Editing a helical minibinder against ribosomal protein bL9

The starting design was a 92-residue minibinder that sat with its first and third helices against large ribosomal subunit protein bL9 from Erysipelotrichales, possibly represented here by a single domain. All structures and effects on binding described here came from a prediction model, not from laboratory measurement.

Target sequence: MKIILLSDVKNVGKKGEVKEVADGYGRNYLIRNRLAVEATKKSMEILDQQKADEKARQEELKKQAEELKKQIEAGTLIFKVRAGNEGKIFGSVSPAKIAEQLTSDFGITVDKRKFVDNENLTTLGNHKVRVELYKGVIATVKVNIQAQ

Starting design: SESEKLIRILKRMISRNKEQFESLIEQLKELGADYEGLVKEHEAVVKALEELIEMAGDDEEKLRLIIILARIYLQQPIKKALEKIEEVKARQ

Predicted starting complex, target first:
């Protein structure tokens, strides 16, 4: 019989896969324990609709991230810091500080672990850092560091 | 509530933007550059956003749209001020 797995099952397959199994194993173990449903015309149609809905949701999230990327890239984060000698600053501007500033200036929350460049900024002037907003969507954040 | 949270975010964005813009205008003054057009533009943007926030009340959908508008429109005077500062410095 054909079944659709509702969960990962060792030696059978992963959640959402369609598998051919022995009728007794399918009915008395997989289906009885709610690890699978029978792959009927109706259940296959439901599965296909669920996959289409998930794909559409992922495409919408990506589209929203691309629009946010445009908004971020049109602006500049300004930091005012204590300056040292020859354009160096006291301390640094870290990815955590940049993420916090994105919240205050743009009203967004960005995971500081999503910054591609994991280096602190230590000099005055203009910088660019990259943050991944969504899988495959990387924004270049303009950072201007000024002396107090 | 969610609407109160969104309003706090918007007020913080505007307050932070005012601080940054003021600092850039002081730099233009020190350079002896024109700044009155930038100030007028910034005042119009802030006023428009504050009016939109008041009109939205507790409407979460409208408040989320206003956040998007704030991201776009609050940065325009900042960008113009930065560009003008860089232009003036390059000519000196």
């Amino acid at each position: 019989m054909k079944i659709i797995l509702l969960s990962d099952v060792k030696n059978v397959g992963k959640k959402g896969e369609v598998k051919e199994v022995a009728d007794g194993y399918g009915r008395n173990y997989l289906i009885r324990n709610r690890l699978a449903v029978e792959a009927t015309k109706k259940s296959m149609e439901i599965l296909d609709q669920q996959k289409a809905d998930e794909k559409a949701r992922q495409e919408e999230l990506k589209k929203q991230a691309e629009e946010l990327k445009k908004q971020i890239e049109a602006g500049t984060l300004i930091f005012k810091v204590r300056a040292g000698n020859e354009g160096k600053i006291f301390g640094s501007v870290s990815p955590a500080k940049i993420a916090e500033q994105l919240t205050s200036d743009f009203g967004i929350t960005v995971d500081k672990r999503k910054f591609v460049d994991n280096e602190n900024l230590t000099t005055l002037g203009n910088h660019k850092v990259r943050v991944e907003l969504y899988k495959g969507v990387i924004a270049t954040v303009k950072v201007n560091i000024q002396a107090q | 509530s969610e609407s109160e949270k969104l309003i706090r975010i918007l007020k913080r964005m505007i307050s932070r933007n005012k601080e940054q813009f003021e600092s850039l205008i002081e730099q233009l003054k020190e350079l002896g550059a024109d700044y009155e057009g930038l100030v007028k533009e910034h005042e119009a943007v802030v006023k428009a956003l504050e009016e939109l926030i008041e009109m939205a009340g507790d409407d979460e959908e409208k408040l989320r749209l206003i956040i998007i508008l704030a991201r776009i429109y609050l940065q325009q005077p900042i960008k113009k001020a930065l560009e003008k500062i860089e232009e003036v410095k390059a000519r000196q």

On binder helix 1, Arg12, Met13, Arg16 and Gln20 met the target's helical residues Gln101, Ser104, Asp105 and Phe106 and the adjoining Gly107. Further along, Ser23, Leu24 and Gln27 reached the target's strand residues Lys80, Ile78 and Gln146, respectively. From helix 3, Arg71 and Gln75 gathered around target Phe106, and Leu82 rested on target Thr76 and Ile78. Each round edited the best design so far, called the baseline, and was compared with it.

Round 1 tried Gln20Val/Leu82Phe, and the model rated the variant far less likely to bind. Binder Gln20 had hydrogen-bonded to target Asp105, while Leu82 had lain against target Thr76 and Ile78. Valine cannot make that bond and phenylalanine needs more room, but no reliable complex emerged, and neither edit could be blamed alone.

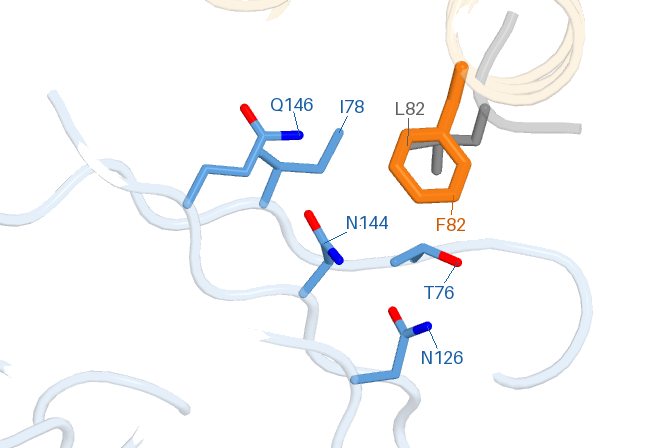
Leu82Phe near target Thr76, Ile78, Asn126, Asn144 and Gln146, with the old side chain gray, the new one orange and target residues blue. These views use one predicted model apiece and draw its polar contacts as dashes; the description keeps to bonds found in a majority of the models.

In round 2, Gln75Met also left the design much less likely to bind, by the model. The glutamine on helix 3 had touched target Gly75 and Phe106 and hydrogen-bonded to the backbone of target Thr76. A long nonpolar side chain may have been awkward beside this loop, though the prediction was too uncertain to show how.

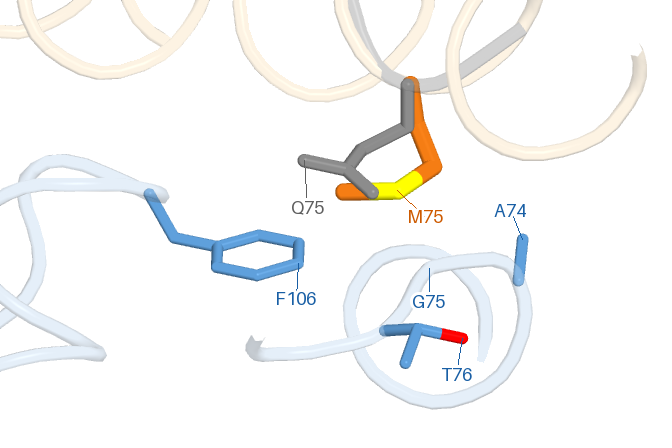
Gln75Met, laid onto the earlier design's pose, beside target Ala74, Gly75, Thr76 and Phe106.

Round 3 introduced Gln20Asn, which made binding more likely in the model. The shorter amide gave up the hydrogen bond to target Asp105 and settled against target Ile78. Binder Arg71 gained contact with target Gln71 and Ile108 and a hydrogen bond to the Gly107 backbone, while binder Met13 left target Asp105 and Leu82 left target Ile78. Shortening one side chain may have let both helices seat differently. Asn20 was carried forward.

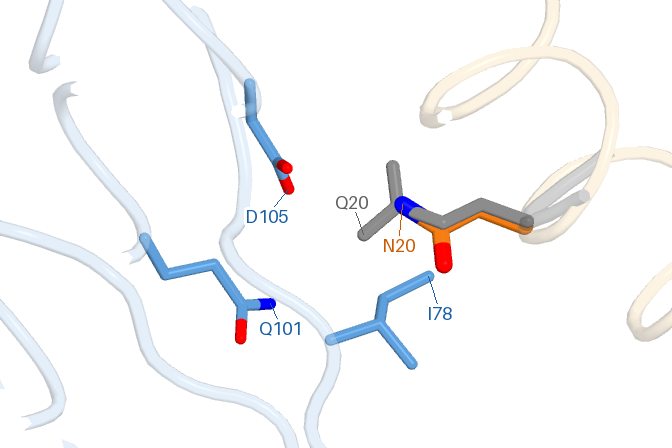
Gln20Asn with target Ile78, Gln101 and Asp105.

With Ile9Val/Arg16Tyr, in round 4, the design was predicted to be less likely to bind. Binder Val9 met target Gly107, which isoleucine had only grazed. Tyr16 still touched target Ser104 but could not reproduce arginine's salt bridge to Asp105. Binder Arg12 also lost its packing on Ser104, and Arg71 its bond to the Gly107 backbone. The missing charge was a plausible cause, although the edits were not separated.

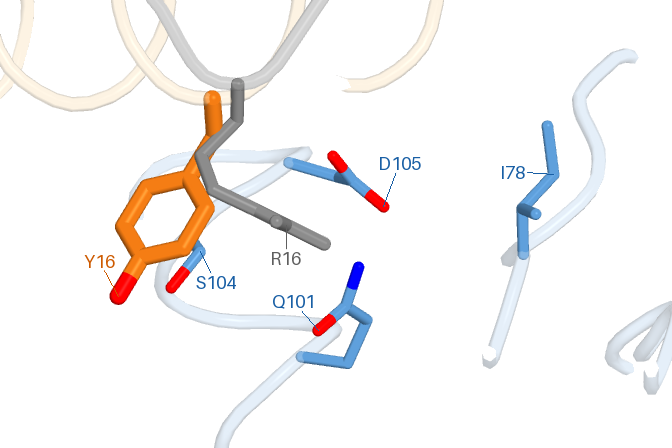
Arg16Tyr with target Ile78, Gln101, Ser104 and Asp105.

Met13His, in round 5, left the modelled chance of binding about the same. Methionine had contacted target Phe106 and Gly107, whereas histidine contacted Asp105 and Phe106. Elsewhere, binder Ile68 reached target Gln71 and Arg16 slipped off target Ser104. The ring seemed an adequate substitute for covering Phe106, but the baseline kept methionine.

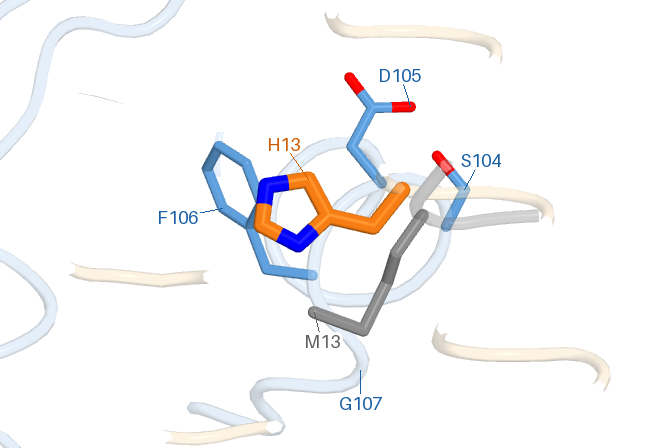
Met13His with target Ser104, Asp105, Phe106 and Gly107.

Round 6 tested Ile68Leu, and the model judged it less likely to bind. Both side chains at this helix 3 position only brushed target Gln71, so the contacts did not explain the decline.

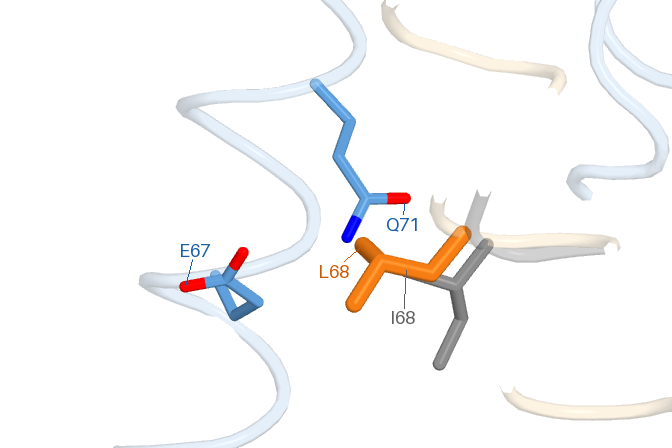
Binder Ile68Leu near target Glu67 and Gln71.

Round 7 combined Met13Ile/Gln75Glu, giving a design more likely to bind, by the model. Binder Ile13 kept the contact with target Phe106 and dropped that with Gly107. Glu75 preserved glutamine's contacts, including the bond to the Thr76 backbone, and added target Ala74. Binder Arg12 gained a hydrogen bond to the target's Ser104 backbone, Ile68 and Ile72 settled on target Gln71, and Arg16 left Ser104. The fit appeared closer along both helices, though this round could not apportion the credit. Both edits joined the baseline, alongside Asn20.

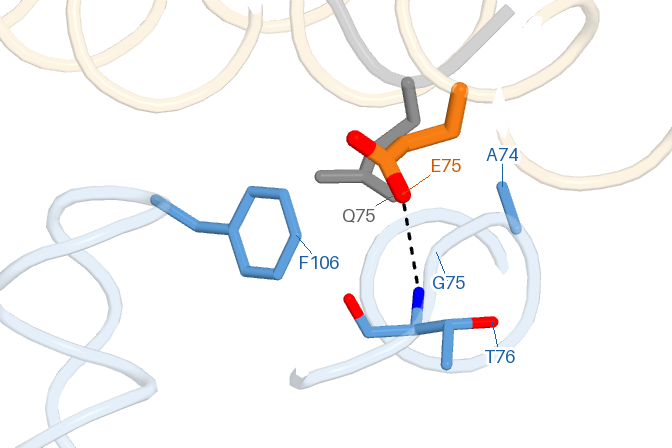
Gln75Glu with target Ala74, Gly75, Thr76 and Phe106.

Gln27Thr/Arg71Leu, in round 8, sharply lowered the predicted likelihood of binding. Binder Gln27 had hydrogen-bonded to target Gln146. Binder Arg71 had lain against target Gln71, Phe106 and Ile108, bonding to Gln71 and to the backbone of Phe106 and Gly107. Threonine has less reach and leucine has no side-chain hydrogen-bond donors, so either edit might account for the lack of a credible complex.

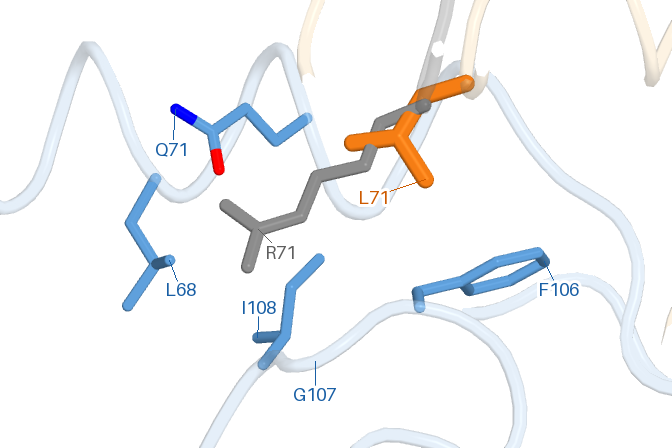
Binder Arg71Leu with target Leu68, Gln71, Phe106, Gly107 and Ile108.

Round 9 made the single edit Ser23Gln, and binding became far less likely in the model. The serine on helix 1 had hydrogen-bonded to target Lys80, and the variant could not be placed with confidence. Glutamine can also accept a hydrogen bond, which suggested that the difficulty was its length so near the strand.

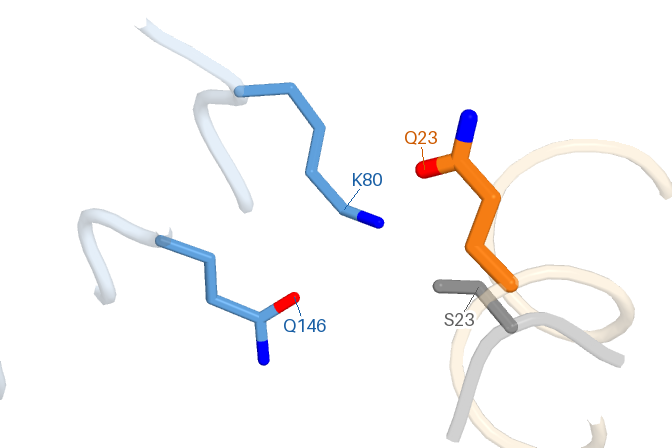
Ser23Gln with target Lys80 and Gln146.

After Asn20Met, in round 10, the model found the design much less likely to bind and gave it no dependable position. Binder Asn20 had rested on target Ile78, a seemingly natural partner for methionine. Since asparagine had also outperformed the longer glutamine, the site probably suited a compact, polar side chain.

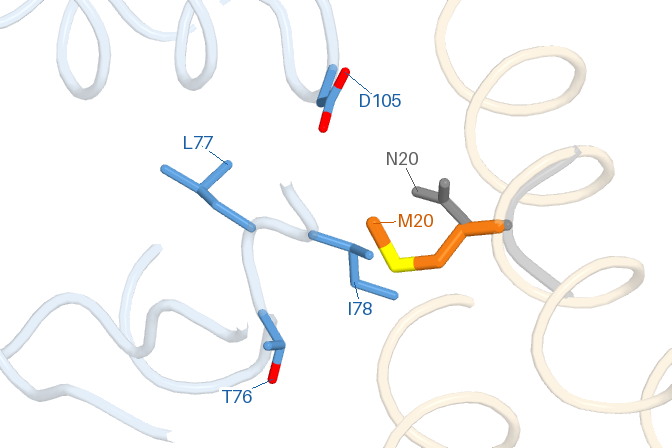
Asn20Met, laid onto the earlier design's pose, with target Thr76, Leu77, Ile78 and Asp105.

Round 11 brought Arg16Lys/Leu24Met and a steep fall in the modelled chance of binding. Binder Arg16 had packed against target Asp105 and formed a salt bridge with it, and Leu24 had covered target Ile78. Charge and hydrophobicity were both conserved, yet no trustworthy complex formed. Arginine's broad, flat end or leucine's branched shape may therefore have mattered.

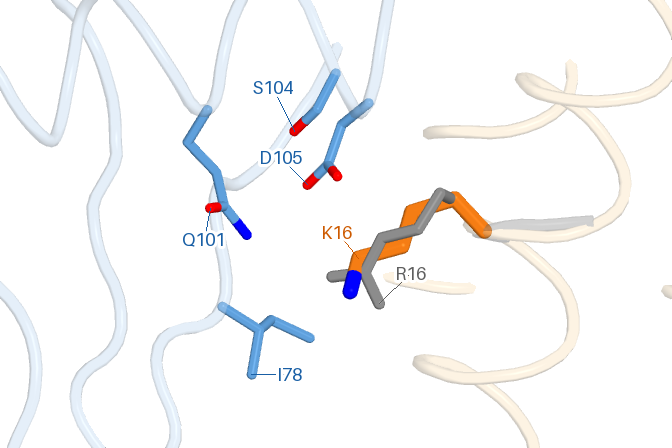
Arg16Lys, laid onto the earlier design's pose, with target Ile78, Gln101, Ser104 and Asp105.

The edit in round 12, Ile13Asn, was predicted to make binding far less likely. Binder Ile13 had leaned on target Phe106, and without it the placement became uncertain. A small polar amide probably covered that aromatic ring poorly, whereas histidine, though also polar, had offered a ring of its own.

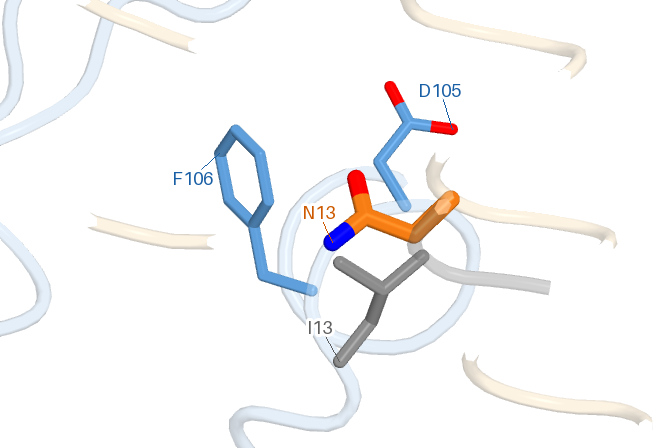
Ile13Asn with target Asp105 and Phe106.

Round 13 paired Ile13Val/Arg16His, which the model considered much less likely to bind. Valine offered less bulk than binder Ile13 had placed against target Phe106. Histidine, shorter than arginine and mostly neutral, was a doubtful replacement in the salt bridge with target Asp105. No reliable structure was available to distinguish these possibilities.

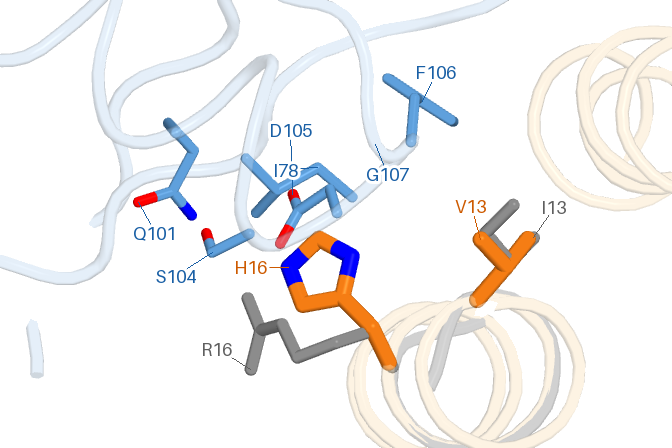
Ile13Val/Arg16His, laid onto the earlier design's pose, with target Ile78, Gln101, Ser104, Asp105, Phe106 and Gly107.

Ile13Met restored the original residue in round 14, and the design was less likely to bind, by the model. Methionine still touched target Phe106, but binder Arg12 lost its bond to the target's Ser104 backbone, Ile72 left target Gln71, and Glu75 left target Ala74. All had been gains of round 7. This isolated a benefit of isoleucine, whose compact, branched shape perhaps let neighboring residues approach the target.

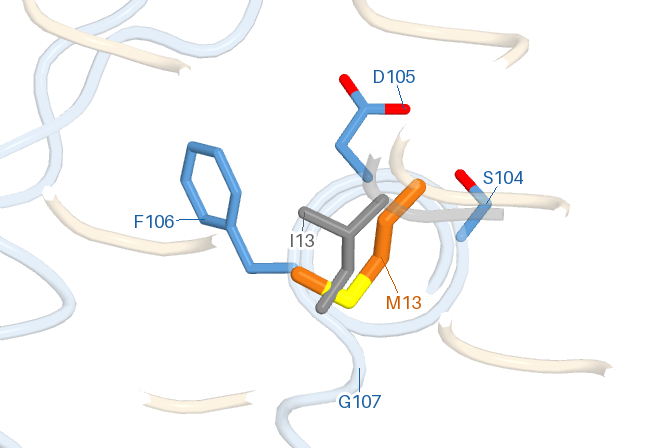
Ile13Met with target Ser104, Asp105, Phe106 and Gly107.

In round 15, Glu75Ala barely changed the predicted likelihood of binding. Alanine kept only the contact with target Ala74, giving up Gly75, Phe106 and the hydrogen bond to the Thr76 backbone. That bond was evidently dispensable here, so its loss alone was an unconvincing explanation for methionine's earlier result. The baseline retained Glu75.

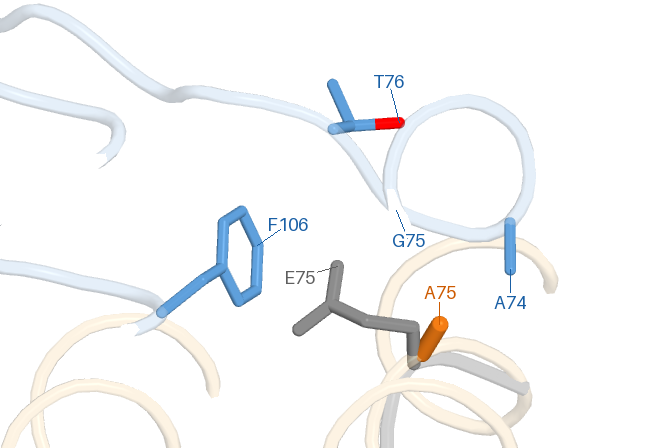
Glu75Ala with target Ala74, Gly75, Thr76 and Phe106.

For Arg16Phe/Glu75Arg, in round 16, the model put binding as far less likely and settled on no convincing arrangement. Phenylalanine removed the charge that binder Arg16 had presented to target Asp105. Arginine brought a long, positive side chain to where binder Glu75 had met the target's Gly75 and Thr76 loop. Either could have been responsible.

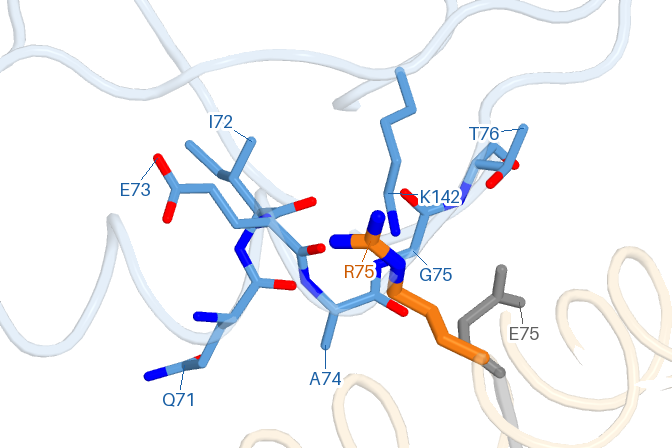
Glu75Arg, laid onto the earlier design's pose, with target Gln71, Ile72, Glu73, Ala74, Gly75, Thr76 and Lys142.

Round 17 tried Ile68Tyr, which was about as likely to bind as the baseline, by the model. Tyrosine lay against target Gln71 just as binder Ile68 had. There was apparently room for a ring but no reward for it, and isoleucine stayed.

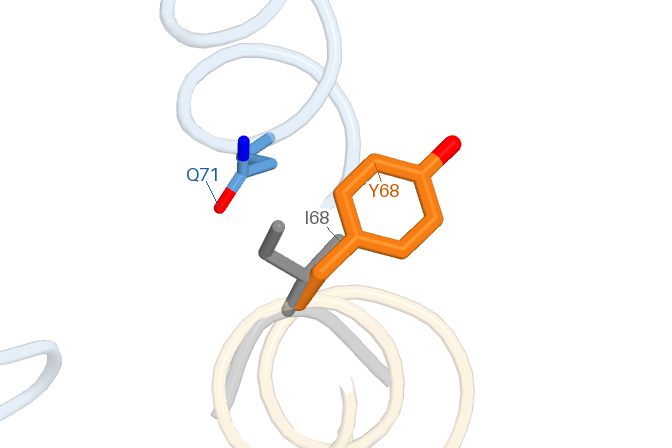
Binder Ile68Tyr with target Gln71.

Glu75Gln, in round 18, made no real difference to the modelled chance of binding. Glutamine matched glutamate's contacts with target Ala74, Gly75, Phe106 and the Thr76 backbone, although binder Arg12 lost its bond to the target's Ser104 backbone. The negative charge thus seemed unnecessary, pointing to Ile13 as the main source of the round 7 gain. The baseline was unchanged.

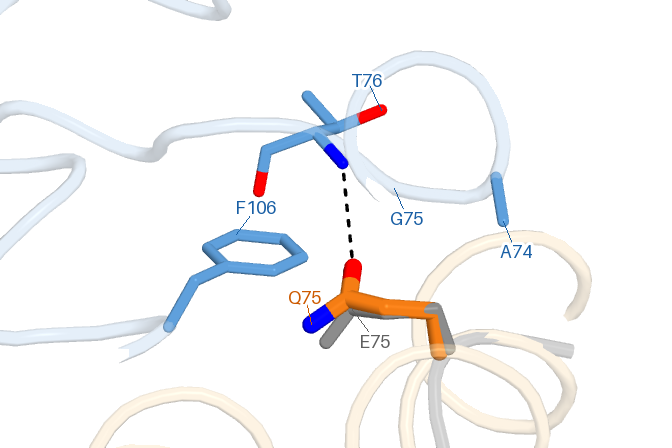
Glu75Gln with target Ala74, Gly75, Thr76 and Phe106.

Round 19 tested Arg12Lys/Arg71Gln, and the design became far less likely to bind in the model. Binder Arg12 had touched target Ser104 and bonded to its backbone, while Arg71 had bonded to target Gln71 and the Phe106 and Gly107 backbone. Lysine and glutamine can donate hydrogen bonds, but lack arginine's reach and spread of donors. That may explain the uncertain placement, though neither edit was isolated.

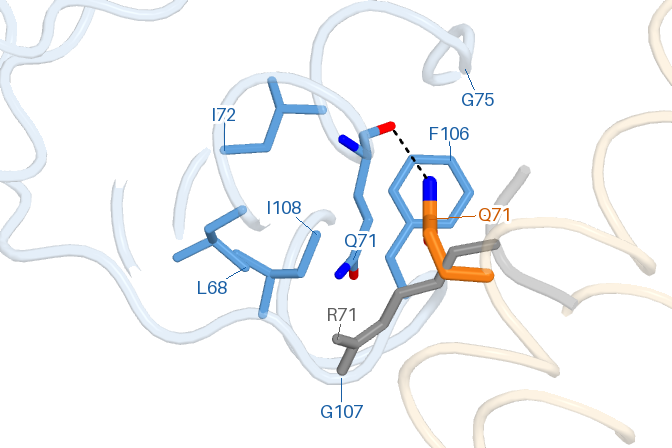
Binder Arg71Gln with target Leu68, Gln71, Ile72, Gly75, Phe106, Gly107 and Ile108.

The best design overall was the baseline from round 7, carrying Met13Ile/Gln20Asn/Gln75Glu. By the model it was far more likely to bind than the starting design, and its interface was predicted with confidence.

Final design: SESEKLIRILKRIISRNKENFESLIEQLKELGADYEGLVKEHEAVVKALEELIEMAGDDEEKLRLIIILARIYLEQPIKKALEKIEEVKARQ

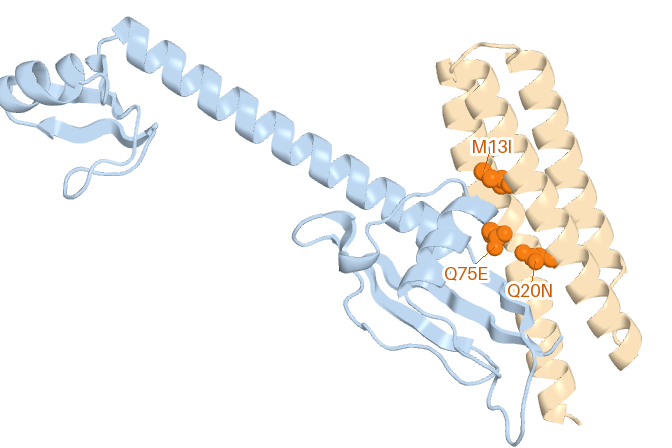
The whole final complex, with the target pale blue, the binder pale orange and side chains that differ from the start as orange spheres.

Against this target, the predictions favored a close fit around Phe106, flanked by polar contacts. Binder position 13 did best with isoleucine against that ring, less well with methionine and very poorly with asparagine. Arginines at binder positions 12, 16 and 71 engaged the target's Ser104 backbone, the Asp105 charge and the Phe106 and Gly107 backbone, respectively. Every variant replacing one of them fared worse, although each also carried a second edit.

Along the target's strands, the predictions favored short polar side chains at binder positions 20 and 23, with asparagine against Ile78 and serine bonded to Lys80. The longer replacements tried there were best avoided. Binder Leu24 on target Ile78, Gln27 at target Gln146 and Leu82 on target Thr76 completed the interface, but their individual importance remained untested.

Helix 3 allowed some freedom. Binder position 75 accepted glutamate, glutamine or alanine, while the predictions argued against methionine and, less conclusively, arginine. Binder position 68, beside target Gln71, did equally well with isoleucine or tyrosine, and leucine was disfavored there in an earlier baseline.